The nanobody covered a patch near the C-terminus of a DUF4376 domain-containing protein from a Salinarimonadaceae bacterium. That surface consisted of two helical stretches and the loop between them, with acidic side chains scattered among small polar and hydrophobic ones.

Target: MPYVQRREGRVVGLYANEQPGYAEEFLAEDHPEVLAFLTPPETLDAYAARRRWEIETGGLVVGGAAIRTDRESQALINGALSLVQTDPTATIEFKGAAGWSTLDAAQMTAIALAVGRHVQKAFSAERTISEAIASQEITTVEEIDDTFAALMAP

Starting nanobody: QVQLQESGGGLVQAGGSLRLSCAASGHVSSILRMGWFRQAPGKEREFVGAINRVTGKTSYADSVKDRFTISRDNAKNTVYLEMNNLKPEDTAVYYCAAQTPGSGSRFREEYINYWGQGTQVTVSS

Backbone model:
């Protein structure tokens, strides 16, 4: 049952008993800030991998339409691409964020290519950032976020 | 692709200052790092300094570290080289250089994707 010490708003110490003058605030053991203090900090490489996953799976706008890019959606899109590549006369019933669409082979191919390029762009950005972390050119999460924003720009 | 255009070269007295500019055009979103190399007559082209266009972090050759400053204006896709306390040894053709992502982590001649035509800087004693 910890009493917490804060410095600049962050929990920097945990104590079983109140510490007058520096740890007088009680937080429950399962409080997010207590759990965060007990957990090792995320490495810059781990942060970059997590940000890449969020960007990869966070959706994409193609021709004004919002397209889901979670891993399940990526798999369904790839399956639809395979179908129209095998049968160019096929149409795809596509459930988008704003509702249903029926897509021809060209439309489906365009979406699948855009999603594929989006995923590869995210991984290429992560690789670039990982190399910059290793060389100490990037040393903060802010620099990671700024670099993703720049490299993912159209 | 990307084109790089240097400007600002010229003749200057020793101890003087000069500012070079390098404007990038074309597919500029593909550029991660920009910087400068120089080549004096009869010598190999050598690194002068570089800047990461996203983070603003800079690096410099030891010979110029306390005299030269690189800055950027991302709105104009332009980087600058401010050269102070110039010496006759700084006389060279100065080349703007740009590096794309995936070319490695260091700004080295063998990893440069785009080069400018160069601009002459002459420092007289």
């Amino acid at each position: 049952m910890p009493y917490v010490q804060r410095r600049e708003g962050r929990v920097v110490g945990l104590y079983a008993n109140e510490q007058p003058g520096y740890a007088e605030e009680f937080l429950a053991e399962d409080h997010p800030e207590v759990l965060a203090f007990l957990t090792p900090p995320e490495t810059l490489d781990a942060y970059a991998a997590r940000r890449r996953w969020e960007i990869e799976t966070g959706g994409l706008v193609v021709g004004g339409a919002a397209i889901r890019t979670d891993r399940e959606s990526q798999a369904l899109i790839n399956g639809a691409l395979s179908l129209v590549q095998t049968d160019p006369t096929a149409t795809i019933e596509f459930k988008g964020a704003a509702g249903w669409s029926t897509l021809d082979a060209a439309q489906m191919t365009a979406i699948a290519l855009a999603v594929g390029r989006h995923v590869q762009k995210a991984f290429s950005a992560e690789r670039t950032i990982s190399e910059a972390i290793a060389s100490q050119e990037i040393t903060t999460v802010e620099e990671i976020d700024d670099t993703f924003a720049a490299l993912m720009a159209p | 692709q990307v084109q790089l255009q240097e400007s600002g070269g010229g003749l200057v007295q020793a101890g003087g200052s000069l500012r070079l500019s390098c404007a990038a055009s074309g597919h500029v979103s593909s550029i991660l790092r920009m910087g400068w190399f120089r080549q004096a007559p009869g010598k190999e082209r050598e690194f002068v300094g570089a800047i990461n266009r996203v983070t603003g972090k800079t690096s410099y050759a030891d010979s110029v570290k306390d005299r030269f400053t690189i800055s950027r204006d991302n709105a104009k896709n332009t980087v600058y080289l401010e050269m102070n306390n110039l010496k006759p040894e700084d006389t060279a053709v100065y080349y703007c250089a740009a590096q794309t992502p995936g070319s490695g982590s260091r700004f080295r001649e063998e990893y440069i994707n785009y080069w400018g035509q160069g601009t002459q800087v002459t420092v007289s004693s």

Numbering is sequential along each chain, with no antibody scheme applied. All structures and outcomes here were computed, and none was checked by experiment.

## Trial 1

With Ser29 to Ile and Gly102 to Arg installed, the nanobody was predicted to be an inferior binder. Ser29 in CDR1 had grazed target Pro154, and Gly102 in CDR3 had grazed target Thr128. The variant had no reliable placement, so its contacts were unknown. Added bulk at either spot may have interfered.

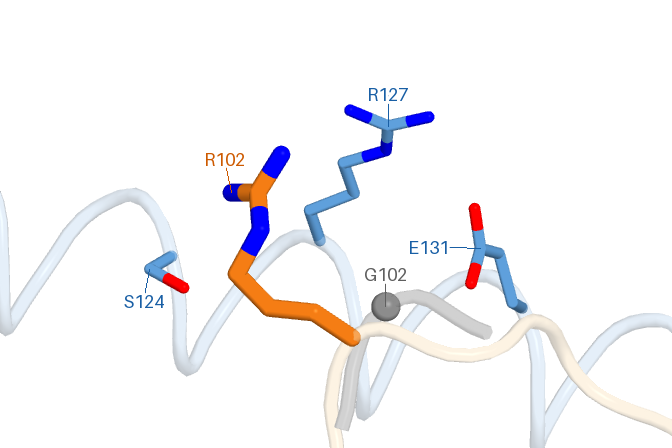
Gly102 to Arg near target Ser124, Arg127 and Glu131, with the old side chain gray, the new one orange and target residues blue. Here and below, any dashes link polar atoms that lie close in one sampled model; the text goes by what most predictions agree on, which may be fewer bonds.

## Trial 2

Arg33 to Lys with Gly104 to Arg was predicted to make binding much weaker, and the pose became uncertain. Arg33 in CDR1 had formed a salt bridge with target Glu137, while Gly104 in CDR3 had brushed target Glu131. Lysine keeps the charge but lacks arginine's broad hydrogen-bonding head, though crowding at 104 could equally have been responsible.

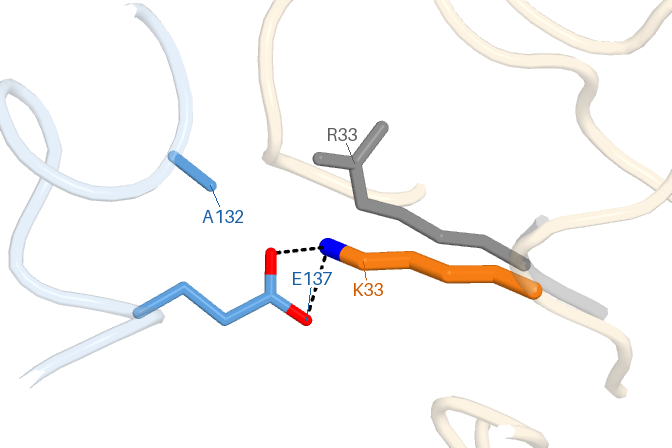
Arg33 to Lys, with target Ala132 and Glu137.

## Trial 3

Modelling Arg53 to Leu suggested better binding to the target. Neither side chain at this CDR2 position kept a consistent contact, so the gain had no direct explanation at the interface. Leu53 joined the baseline, the best design so far.

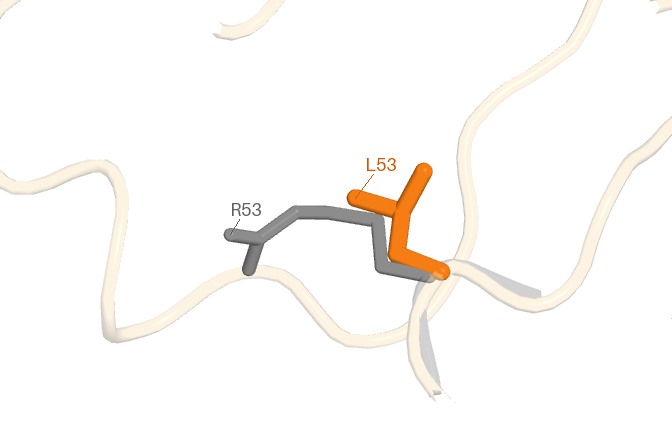
Arg53 to Leu, with no target residue close enough to draw.

## Trial 4

The variant with Thr100 to Glu and Tyr111 to Asp showed better predicted binding. Both CDR3 positions lacked lasting target contacts before and after. An effect on loop shape was possible, but the contacts gave no reason. Both substitutions were carried forward.

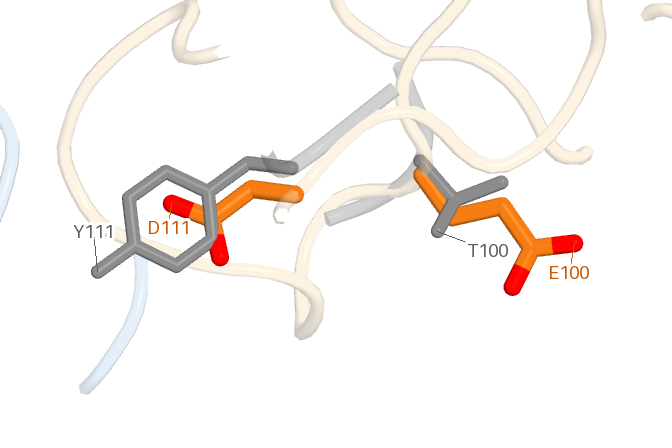
Thr100 to Glu and Tyr111 to Asp, with no target residue within drawing range.

## Trial 5

My read on the prediction for Pro101 to Phe with Gly104 to Phe was a large loss in affinity. Pro101 in CDR3 had rested against target Thr128 and Leu151, and Gly104 had skimmed Glu131. No dependable pose emerged. Two aromatic rings may have been too much where a compact proline and a glycine had sat.

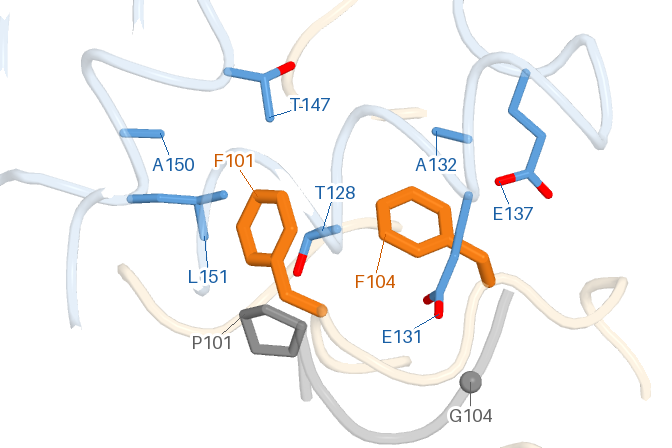
Pro101 to Phe and Gly104 to Phe, with target residues including Thr128, Glu131 and Leu151.

## Trial 6

Once Val54 to Glu was introduced, the modelled interaction weakened sharply and the pose was no longer trustworthy. Val54 in CDR2 had nestled against target Asp146, Thr147 and Ala150. As a lone substitution, this tied the loss to position 54. A longer, charged side chain probably suited that close contact poorly, especially beside Asp146.

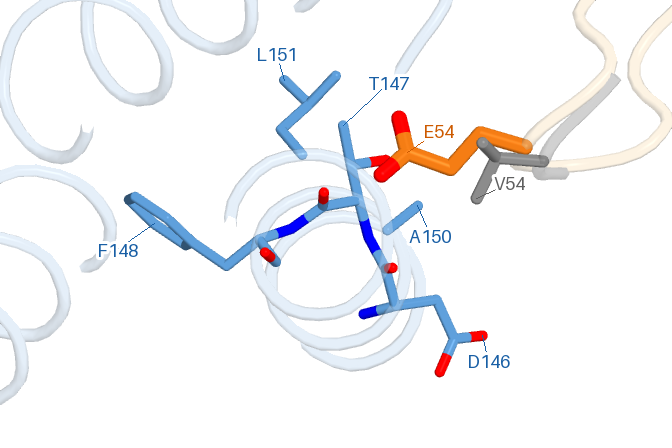
Val54 to Glu overlaid on the baseline pose, near target Asp146, Thr147 and Ala150.

## Trial 7

With Arg33 to Tyr and Pro101 to Glu in place, the binder was predicted to be far inferior, and it could not be placed with confidence. Tyrosine could not reproduce the salt bridge to target Glu137, and glutamate brought charge where proline had met target Thr128 and Leu151. Either could have explained the loss.

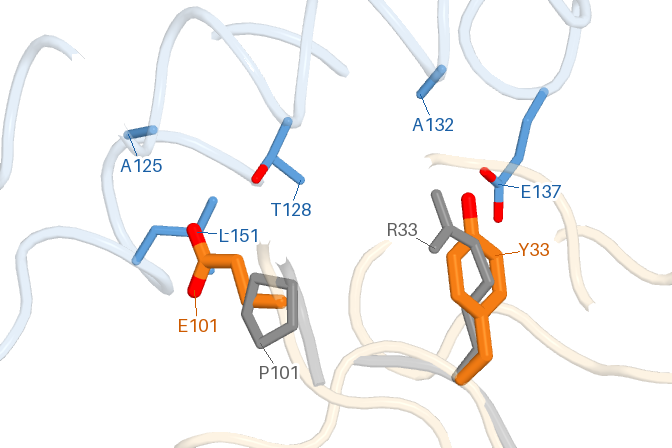
Pro101 to Glu and Arg33 to Tyr on the baseline pose, with target Thr128, Glu137 and Leu151.

## Trial 8

On this prediction, Asn52 to Glu with Pro101 to Tyr made binding much weaker. Asn52 in CDR2 had lain against target Glu137 and hydrogen-bonded to it, so a glutamate there would likely be repelled. Tyrosine also replaced the proline that touched target Thr128 and Leu151. The resulting pose was too doubtful to read.

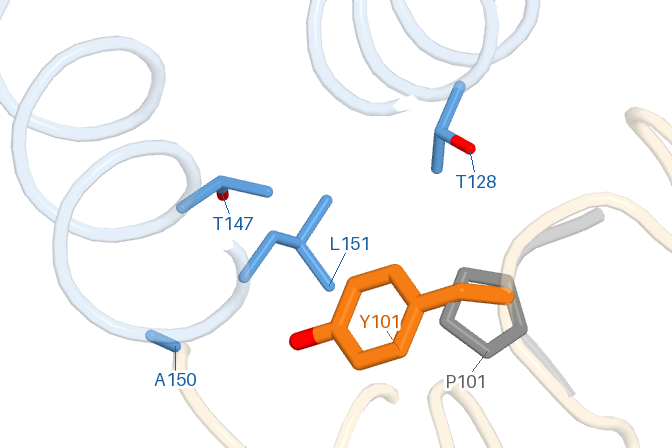
Pro101 to Tyr overlaid on the baseline pose, near target Thr128 and Leu151.

## Trial 9

Modelling Asn52 to Leu with Glu100 to Thr suggested much poorer binding, with no settled pose. Leucine is close to asparagine in size, but its side chain cannot hydrogen-bond to target Glu137. Position 100 had made no stable contact, yet reverting it undid part of trial 4 and may have contributed.

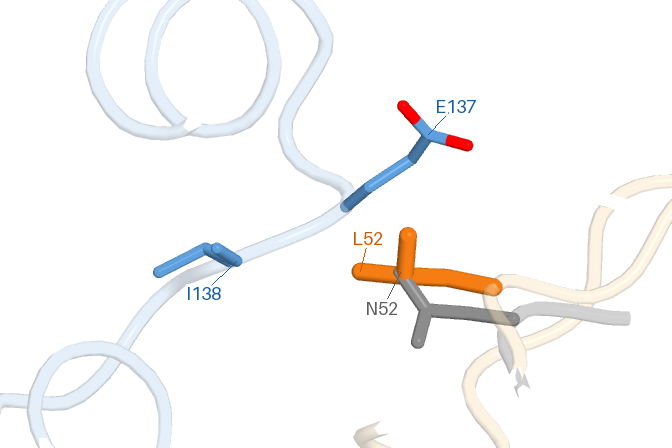
Asn52 to Leu, beside target Glu137 and Ile138.

## Trial 10

The variant with Leu32 to Arg and Val54 to Gln showed far poorer predicted binding and an unreliable pose. Leu32 in CDR1 had only brushed target Thr128. Glutamine, though uncharged, may have been too long and polar for valine's place against target Asp146, Thr147 and Ala150, but the arginine could also have mattered.

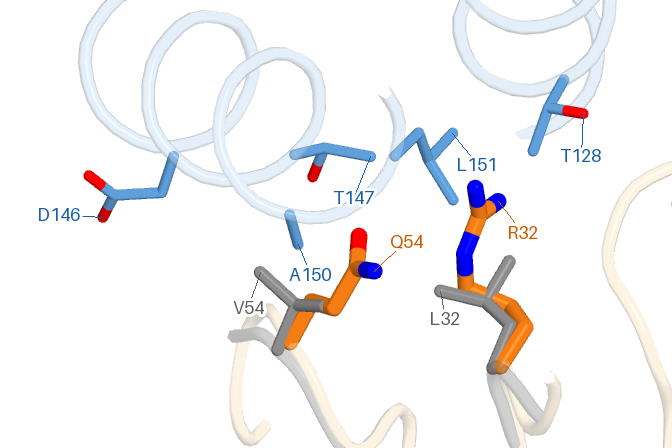
Val54 to Gln and Leu32 to Arg on the baseline pose, with target Thr128, Asp146, Thr147 and Ala150.

## Trial 11

For Asn52 to Lys with Val54 to Tyr, the prediction pointed to a steep drop in affinity. No credible pose remained. Lysine complements target Glu137 in charge, but may have been too long to replace asparagine's hydrogen bond. Tyrosine likewise needed much more room than valine against the target helix.

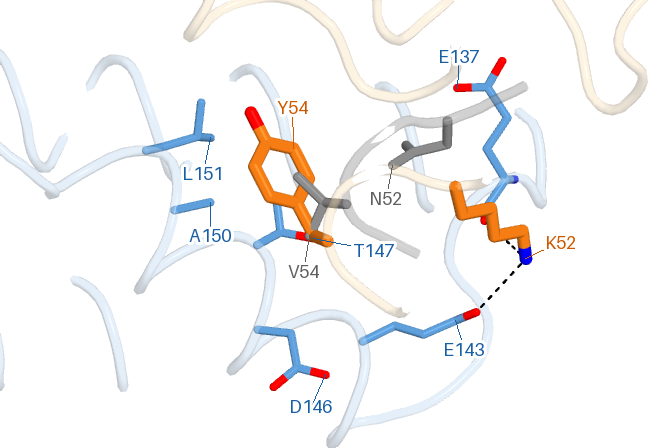
Val54 to Tyr and Asn52 to Lys, with target residues including Glu137, Asp146 and Ala150.

## Trial 12

Once Thr55 to Tyr and Gly102 to Ser were introduced, the computed interaction weakened greatly, leaving the placement unclear. Thr55 in CDR2 had leaned on target Glu143, and Gly102 had lightly touched target Thr128. The ring may have been too large, or CDR3 may have needed glycine's backbone freedom.

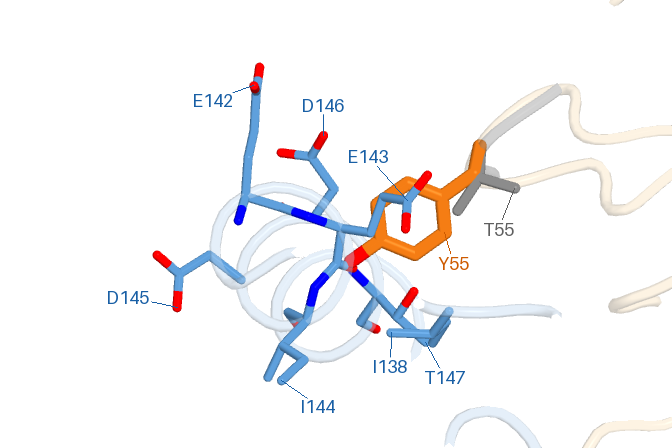
Thr55 to Tyr overlaid on the baseline pose, near target Ile138, Glu143 and Thr147.

## Trial 13

With Thr55 to Ile and Arg106 to Leu installed, the nanobody was predicted to be a far superior binder. Ile55 kept the contact with target Glu143 and also reached Glu137, while Leu106 in CDR3 grazed target Ser135 as arginine had. Elsewhere, Val54 lost touch with target Thr147, and Arg33 stopped packing against Glu137 but kept its salt bridge.

Isoleucine retains threonine's branched shape and offers more hydrocarbon, which plausibly suited the aliphatic stems of the glutamates. Still, its share of the gain could not be separated from that of Leu106. Both entered the baseline.

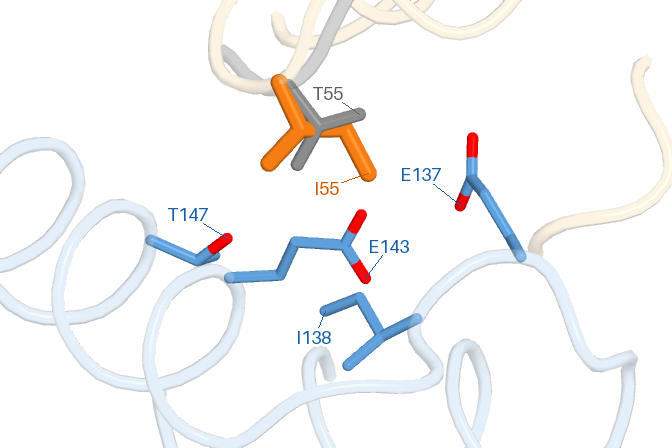
Thr55 to Ile, with target Glu137, Ile138, Glu143 and Thr147.

## Trial 14

Leu32 to Ile with Lys57 to Tyr was predicted to make binding much weaker, and the pose was lost. Lys57 in CDR2 had hydrogen-bonded to target Thr139 and the Glu137 backbone, and formed a salt bridge with Glu143. Tyrosine could hardly do all of that, making it a likelier cause than the modest change at Leu32, which had just skimmed target Thr128.

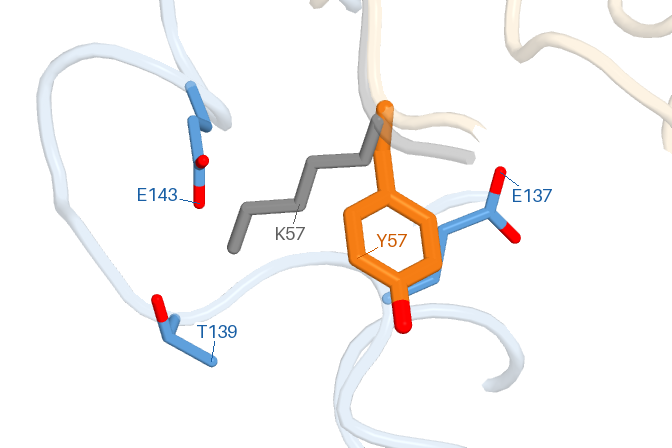
Lys57 to Tyr, with target Glu137, Thr139 and Glu143.

## Trial 15

Modelling Val54 to Ile with Ile55 to Pro suggested far poorer binding and gave no convincing pose. Val54 had sat against target Asp146 and Ala150, where even one more carbon might crowd. Proline could also have distorted CDR2 and disturbed the contacts Ile55 had made with target Glu137 and Glu143.

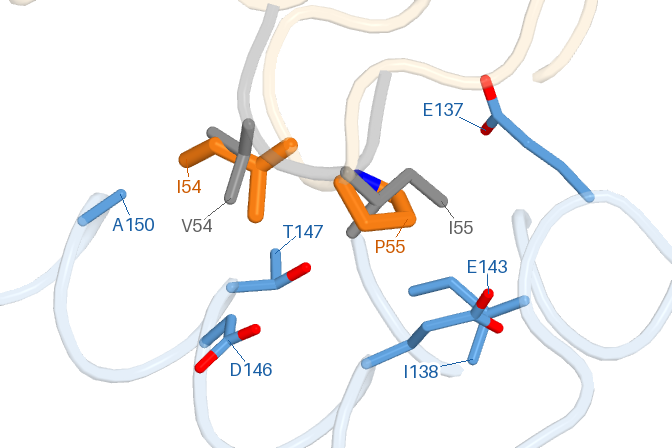
Val54 to Ile and Ile55 to Pro on the baseline pose, with target Glu137, Glu143, Asp146 and Ala150.

## Trial 16

The variant with Arg33 to Asn and Ile55 to Ala showed much poorer predicted binding, with its position on the target in doubt. Asparagine lacked the charge for the salt bridge to target Glu137, and alanine was probably too short to span Glu137 and Glu143. The two effects could not be separated.

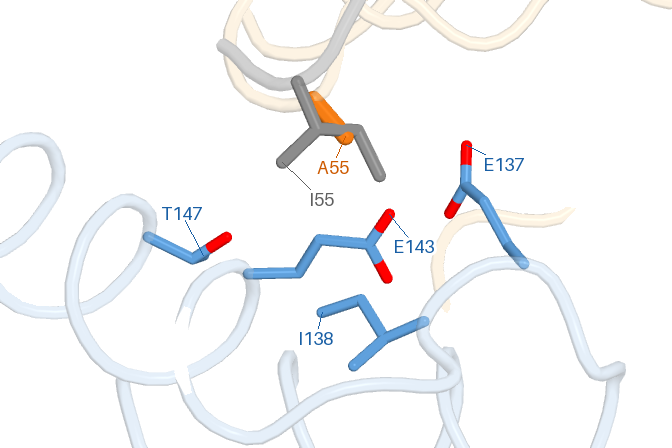
Ile55 to Ala overlaid on the baseline pose, near target Glu137 and Glu143.

## Trial 17

I read the prediction for Ile55 to Asn with Pro101 to Tyr as a large loss in affinity, again without a firm pose. Asparagine replaced the hydrocarbon lying against target Glu137 and Glu143 with a polar amide. Tyr101, displacing the proline beside target Thr128 and Leu151, had also featured in the loss in trial 8.

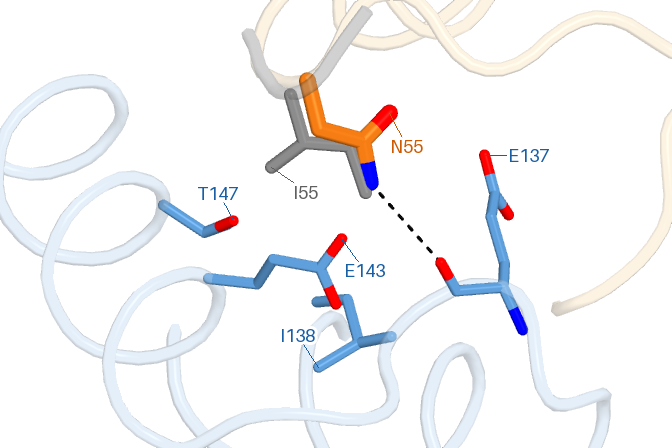
Ile55 to Asn, with target Glu137, Ile138, Glu143 and Thr147.

## What the predictions favored

The best design came from trial 13 and carried Arg53 to Leu, Thr55 to Ile, Thr100 to Glu, Arg106 to Leu and Tyr111 to Asp. Its predicted binding was far better than the start's, and its interface was modelled with confidence.

Final nanobody: QVQLQESGGGLVQAGGSLRLSCAASGHVSSILRMGWFRQAPGKEREFVGAINLVIGKTSYADSVKDRFTISRDNAKNTVYLEMNNLKPEDTAVYYCAAQEPGSGSLFREEDINYWGQGTQVTVSS

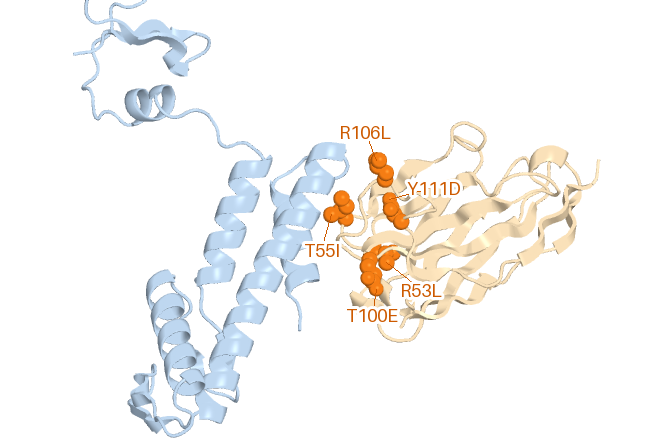
The whole final complex, with the target pale blue, the binder pale orange and side chains that differ from the start as orange spheres.

The predictions favored charged and polar partners around the target's loop: binder Arg33 for the salt bridge to Glu137, Asn52 for the hydrogen bond to it, and Lys57 to link its backbone with Thr139 and Glu143. They also favored compact nonpolar side chains nearby, with binder Val54 against Asp146 and Ala150, Ile55 against Glu137 and Glu143, and Pro101 against Thr128 and Leu151. Small CDR3 residues completed the interface, the Gly102 backbone hydrogen-bonding to target Thr128, and Ser105 to Ser135 and the Glu131 backbone.

The clearest thing to avoid was glutamate at binder position 54. Aromatic rings at contact positions, any replacement of Arg33, Asn52, Lys57 or Pro101, and side chains added at Gly102 or Gly104 also accompanied predicted losses, though always in paired substitutions. The predicted gains left those residues intact and came from positions with little or no target contact, together with a modestly larger hydrophobic side chain at 55.